# Reading a helical minibinder against a Mut7-C RNAse domain

The target is a Mut7-C RNAse domain-containing protein from Syntrophobacteraceae, and the binder is a 63-residue helical minibinder.

Target sequence: MSERPSPEKRFVVDIMLGKVAKWLRILGFDARCLRVDSSAQVTRFREEGRIIVTRRRQWCGSTGVFCLTSNDPSEQLKELIAAVPIRLEELRPLRRCILCNLDLEVLPRDRVFGRVPDFVFETNECFHHCPGCGRIYWPGTHLVRMVERMRRELNWSG

Starting binder sequence: MTEEEYNEEVLDRLEELKDEAESGILDSDTFLELLMAVIEDGDYSKEVRAEAYQARYMWQLLN

Here is the predicted structure of the unmutated complex.
């Protein structure tokens, strides 16, 4: 079961939910963030296989559209994870650029030297970068703690 | 207190500050300045400073 990866879930998140889009990218999902203004857009994104996330009532009730009710981004993310659903085994931290939504690429350590503070370089073995904006990402305890906290708050055992 | 125990205590306090910032109790600018104070203080271990750096980095990306 875990050996047959399903196609990655991909999202379109209404621009009013920008933090949800960024969190989805942290969790490893392709999440476009844009204003959803027309039924033609909704139809097109659905045909592309994207899950649409919004709080605008006029799109609610359509197949493939998830309407979030809370005003709080943490609660919005919890709603989405439960409703899709998003499963723990689908998470791919360090896969997506939080800002650009591009796939991150592995960056060899010899190309990182001088681009992060020495204490970051010295305490981390693996680095990634965004080919679009050049931002460098790495697997720190803080990132792990962010995901673990989300797991506890959601009872994400399955 | 061992150095490892001290580092863990500092990391726990950084997490508490993040919680306060997320809830709005602590404003974002003050939170970032507190993180920067840890980042710039050579008396903290490299591990603690790296974690504070990542916390600031991620916060600015998310917010």

The target site mixes greasy and charged ground. Phe119, Val120, Pro117 and Trp138 form one largely nonpolar area, and Trp23, Ile26, Ile98 and Leu99 form another. Arg145 and Arg149 supply positive charge, with Thr141 and His142 close by in the sequence.

The binder meets this site mostly with two helices. Helix 1 offers acidic residues: Glu8 pairs with target Arg145, while Glu15 and Asp19 pair with target Arg149. Helix 3 supplies most of the remaining contacts, including Tyr53, Gln54, Tyr57, Met58, Leu61 and Leu62. Helix 2 contributes little direct contact.

Every structure and every binding outcome below is computed, not measured in a laboratory. Each step makes one mutation in the template, meaning the best design so far. The starting binder is the first template.

## Step 1: Y53E

Q: Tyr53 lies in the middle of helix 3. What happens when its aromatic ring gives way to the acidic chain of glutamate?

A: The modelled interaction gets weaker, so the template stays as it is. Tyr53 rests against target Pro117, Phe119, Val120 and Trp138. Glu53 still reaches the last three but loses Pro117. Binder Ile39 picks up Phe119, while Ala55 loses His142. A likely reason is that a charged chain suits this nonpolar area less well than an aromatic ring.

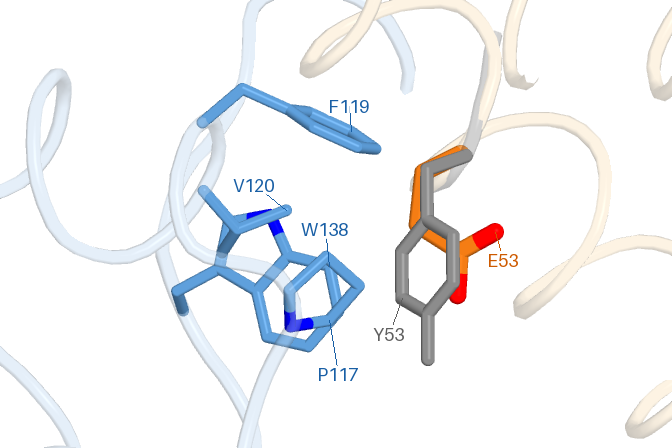
Y53E with target residues Pro117, Phe119, Val120 and Trp138; the old side chain is gray, the new one orange and the target blue. Dashes in these pictures mark polar contacts in a single prediction; only those that persist from model to model count as bonds in the text.

## Step 2: L61A

Q: Leu61 sits near the end of helix 3. What does trimming it to alanine do?

A: Predicted binding is about the same, and the template keeps Leu61. The leucine side chain touches target Ile98, Leu99, Arg135 and Tyr137; Ala61 keeps only Ile98. The hydrogen bond from residue 61 to Lys22 survives, since it comes from the binder's backbone. Tyr57 also gains a backbone hydrogen bond to Arg135, though Gln54 loses contact with His142. The retained backbone bond may help explain why so much lost side-chain contact costs so little.

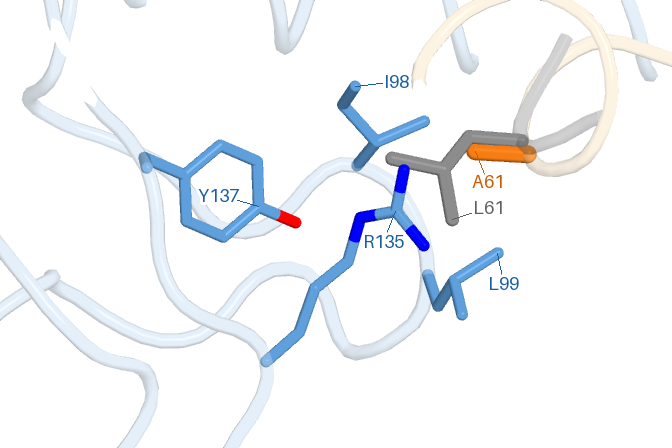
L61A with target residues Ile98, Leu99, Arg135 and Tyr137.

## Step 3: Y53I

Q: Back at position 53, how does isoleucine, nonpolar but not aromatic, compare with tyrosine?

A: It brings a large predicted loss, and Tyr53 remains in the template. The tyrosine's contacts with target Pro117, Phe119, Val120 and Trp138 have no dependable replacement, because the model cannot place Ile53 with confidence. Glutamate also underperforms here, so the common thread may be the missing aromatic ring.

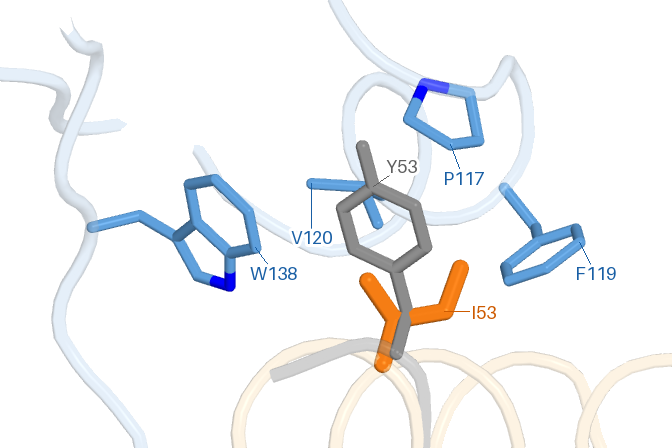
Y53I with target residues Pro117, Phe119, Val120 and Trp138.

## Step 4: D12E

Q: Asp12 is on helix 1. What follows from lengthening it to glutamate, with the same negative charge?

A: This mutation is predicted to improve binding, and D12E becomes part of the template. Its own contacts do not explain why: Asp12 only grazes target Arg145, and Glu12 holds no lasting contact with the target. Elsewhere, Lys18 gains a hydrogen bond to His142 and Gln54 reaches Leu143, while Glu51 loses its hydrogen bond to Thr141. Whether those shifts produce the gain remains open.

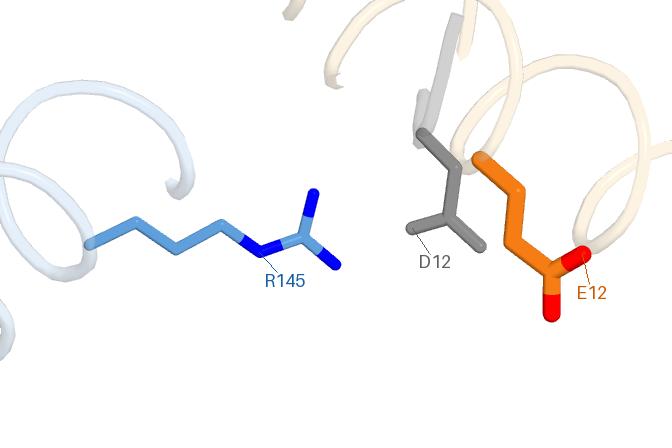
D12E with target residue Arg145.

## Step 5: A55M

Q: Ala55 is a small residue on helix 3. Does the longer, flexible chain of methionine change the prediction?

A: Hardly at all; the two designs are level in silico, and Ala55 is kept. Both side chains touch target His142. With Met55, Lys18 loses its hydrogen bond to His142 and lies near Arg149, a pairing of like charges. The extra bulk appears to be tolerated without being rewarded.

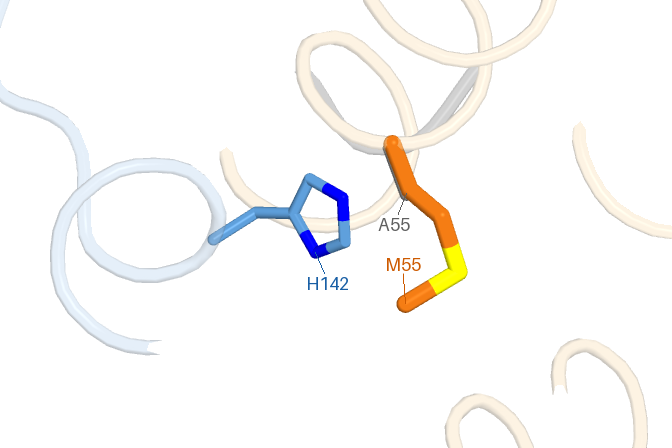
A55M with target residue His142.

## Step 6: L62F

Q: Leu62 is close to the end of helix 3. How does a bulkier, aromatic phenylalanine fare there?

A: It underperforms the template in silico, so Leu62 stays. Leucine touches target Trp23 and Ile26, whereas Phe62 touches those two plus Lys22 and Met146. Even so, Gln54 loses Leu143 and Tyr57 loses Arg135, with only a Glu47 contact to Thr123 gained in return. The larger ring may disturb neighboring contacts, so more contact at one position need not mean a better interface.

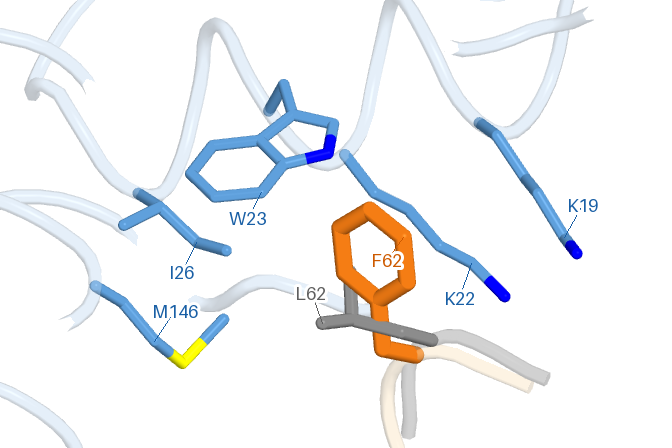
L62F with target residues Lys19, Lys22, Trp23, Ile26 and Met146.

## Step 7: Q54D

Q: Gln54 sits on helix 3. What if it becomes aspartate, which is shorter and negatively charged?

A: Binding is predicted to suffer badly, and the glutamine is retained. Its side chain hydrogen-bonds to the target backbone at Trp138, His142 and Leu143, and it also lies against Trp138, Gly140, His142 and Leu143. Asp54 keeps only the backbone bond at His142 and contact with Gly140 and His142. Other losses include the Lys18 hydrogen bond to His142, although Glu51 regains one to Thr141. The shorter side chain probably cannot cover the same ground.

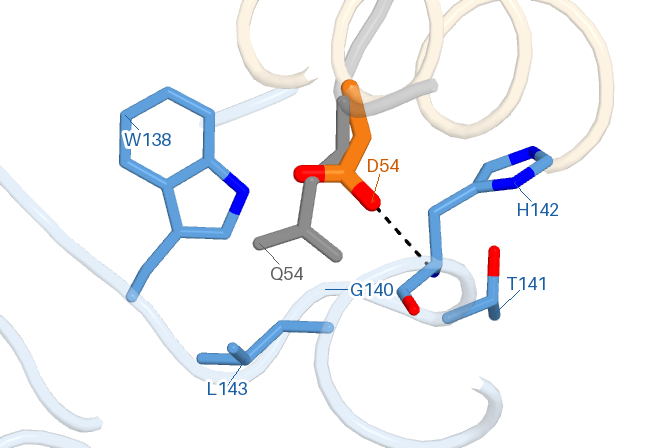
Q54D with target residues Trp138, Gly140, Thr141, His142 and Leu143.

## Step 8: I39V

Q: Ile39 belongs to helix 2. What does removing a single carbon, to give valine, do?

A: The predicted interaction weakens, and Ile39 stays in the template. The local contacts point the other way: Ile39 only skims target Phe119, while Val39 settles against it. Lys18 does lose its hydrogen bond to His142, but the same loss accompanies A55M, which leaves the prediction level. The contacts therefore give no clear reason.

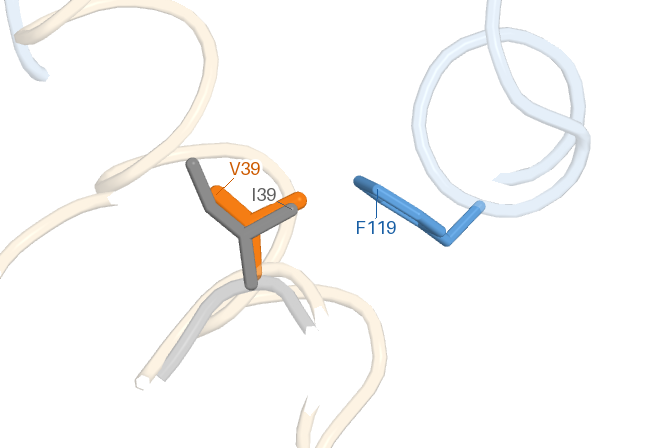
I39V with target residue Phe119.

## Step 9: A50N

Q: Ala50 is a small residue on helix 3. How does asparagine, larger and polar, perform?

A: It is predicted to impair binding, so alanine remains. Ala50 sits against target Phe119 and Val120. Asn50 gives up both, touching Thr123 and forming hydrogen bonds to Asn124 and Trp138 instead. Glu15 gains contact with Arg145 and Glu51 a hydrogen bond to Thr141, but Gln54 loses Leu143. The new polar bonds seem not to repay the cost of a larger, polar group in this spot.

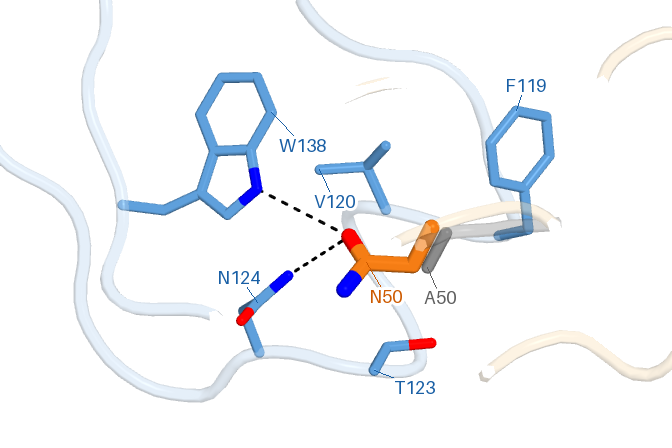
A50N with target residues Phe119, Val120, Thr123, Asn124 and Trp138.

## Step 10: A50R

Q: What about a long, positively charged arginine at the same position?

A: The result is a large predicted loss, and Ala50 is kept again. Arg50 exchanges target Phe119 and Val120 for contact and a hydrogen bond with Thr123. Lys18 and Glu51 both lose contact with His142, and Glu51 also loses its hydrogen bond to that residue's backbone. Bulk and charge both change here, but the size of arginine is a plausible part of the problem.

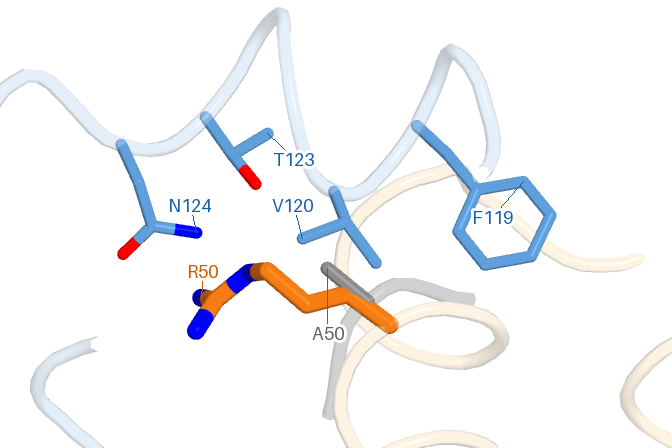
A50R with target residues Phe119, Val120, Thr123 and Asn124.

## Step 11: E15L

Q: Glu15 is on helix 1. What happens when its negative charge is replaced by the nonpolar chain of leucine?

A: No real change is predicted, and the template keeps glutamate. Glu15 forms salt bridges with target Arg145 and Arg149; Leu15 merely rests against Arg145. Glu22 also loses a salt bridge with Arg149, and Lys18 its hydrogen bond to His142, while Glu51 gains one to His142. Nonpolar contact with Arg145 may offset part of the lost charge pairing.

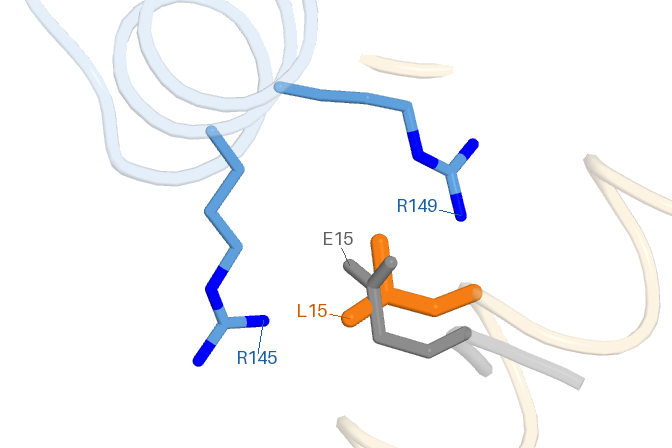
E15L with target residues Arg145 and Arg149.

## Step 12: Y57W

Q: Tyr57 lies on helix 3. Can tryptophan, a larger aromatic residue, take its place?

A: Not according to the model, which predicts a far weaker interaction; Tyr57 stays. Tyrosine touches target Arg135 and Trp138, and its side chain hydrogen-bonds to the backbone of Ile136. Trp57 keeps both contacts and adds Tyr137 but loses that bond. Gln54 also loses its bond to the His142 backbone. Tyrosine's polar hydroxyl group, absent from tryptophan, probably matters here.

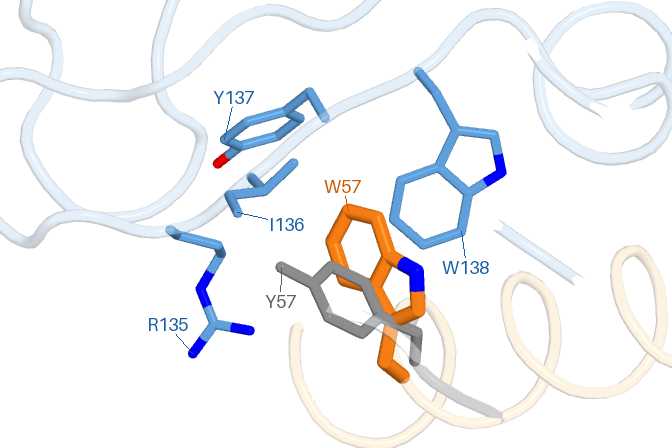
Y57W with target residues Arg135, Ile136, Tyr137 and Trp138.

## Step 13: K18E

Q: Lys18 sits on helix 1. What does reversing its charge with glutamate do?

A: It outperforms the template in silico, so K18E is carried forward alongside D12E. Lys18 touches target His142 and hydrogen-bonds to it; Glu18 keeps the hydrogen bond. Glu51 trades its looser contact with Thr141 for a hydrogen bond. Since Arg145 and Arg149 make this area positively charged, an acidic residue is likely a better electrostatic match than lysine.

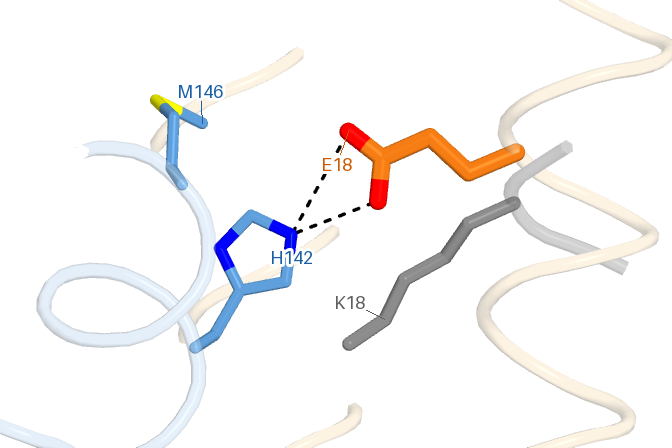
K18E with target residues His142 and Met146.

## Step 14: A50G

Q: Position 50 returns, this time with glycine, which has no side chain beyond hydrogen. How does it compare with alanine?

A: The two are predicted to be about equal, and Ala50 remains in the template. Gly50 has only a faint contact with target Phe119 and none with Val120, while Lys46 gains Thr123. Alanine's small methyl group thus seems to contribute little, which suggests that staying small matters more here than making contact.

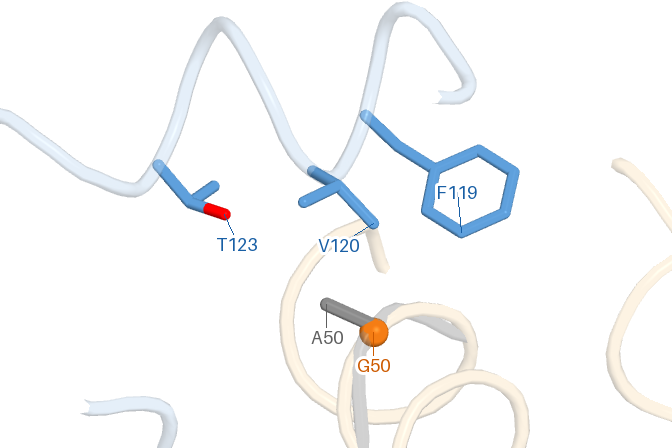
A50G with target residues Phe119, Val120 and Thr123.

## Step 15: A50W

Q: And at the other extreme of size, what does tryptophan do at position 50?

A: Predicted binding drops sharply, leaving Ala50 in place. Alanine's contacts with target Phe119 and Val120 are not reliably replaced, as the model gives no trustworthy position for Trp50. Although tryptophan is aromatic and the nearby target surface is partly nonpolar, its bulk probably does not fit.

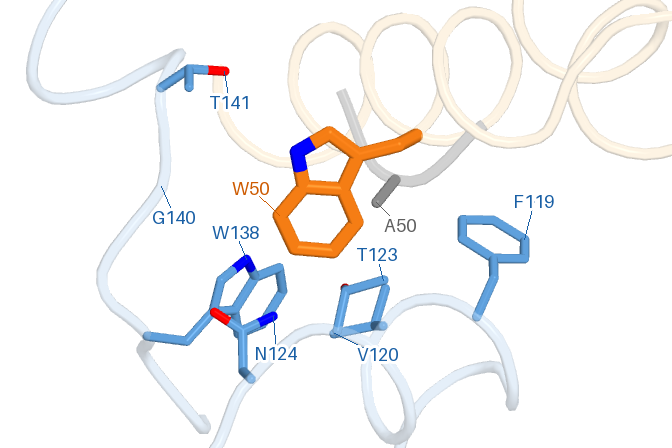
A50W with target residues Phe119, Val120, Thr123, Asn124, Trp138, Gly140 and Thr141.

## Step 16: E51F

Q: Glu51 neighbors position 50 on helix 3. What if its charged chain becomes the aromatic ring of phenylalanine?

A: A large predicted gain follows, and E51F joins the template. Glu51 has a salt bridge with target Arg145, hydrogen bonds to Thr141 and the His142 backbone, and contact with His142. Phe51 gives up the polar bonds but lies against Thr141, His142 and Arg145. Around it, Glu8 forms a salt bridge with Arg145, Leu11 touches Arg145 and Glu18 touches His142. Broad aromatic contact may serve better here than the polar bonds it replaces, with the neighboring acid still supplying charge.

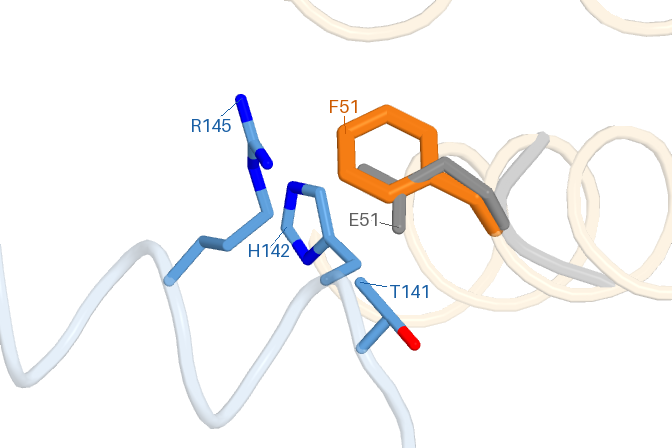
E51F with target residues Thr141, His142 and Arg145.

## The final design

The best design carries D12E/K18E/E51F, and its predicted binding is far better than that of the starting binder.

Final binder sequence: MTEEEYNEEVLERLEELEDEAESGILDSDTFLELLMAVIEDGDYSKEVRAFAYQARYMWQLLN

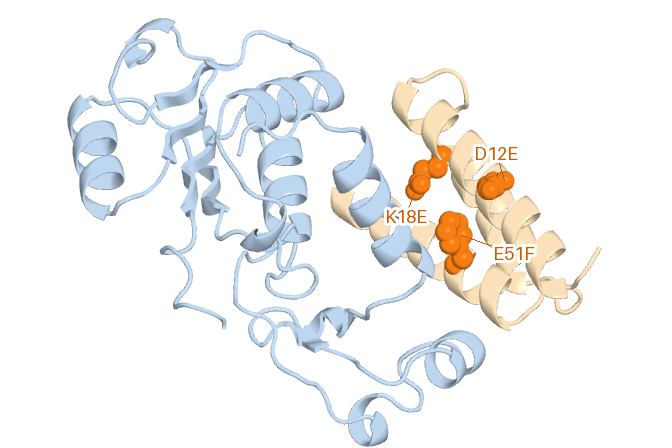
The whole final complex, with the target in pale blue, the binder in pale orange and the side chains that differ from the start as orange spheres.

## What this target wants from a binder

The predictions favor a helix 3 that combines aromatic contact with well-placed polar groups. At position 53, tyrosine suits the area around target Pro117, Phe119, Val120 and Trp138; neither an acid nor an aliphatic chain replaces it. At position 57, tyrosine offers both a ring and a hydrogen bond to the Ile136 backbone, and a larger ring without that bond does poorly. Position 54 favors glutamine, long enough to bond to several backbone sites in the target.

Size needs equal care. Position 50 favors alanine or glycine, while asparagine, arginine and tryptophan all lose ground. Position 62 favors leucine over phenylalanine, despite the latter's extra contacts. Just beside the restricted position 50, however, position 51 favors phenylalanine against Thr141, His142 and Arg145.

On helix 1, the predictions favor acidic residues near target Arg145 and Arg149, and glutamate over lysine at position 18. Not every charge is essential: leucine at position 15 is about as good as glutamate. Glutamate at position 12 also helps, though its contacts do not show why, and the preference for isoleucine at position 39 is equally unexplained.

Positions 55 and 61 look tolerant of the single changes tried. Met58 and the acidic residues Glu8 and Asp19 also make contacts in the final model, but they were never varied, so their importance remains untested. The main things to avoid are bulk at position 50, loss of the tyrosines at 53 and 57, and a shortened side chain at 54.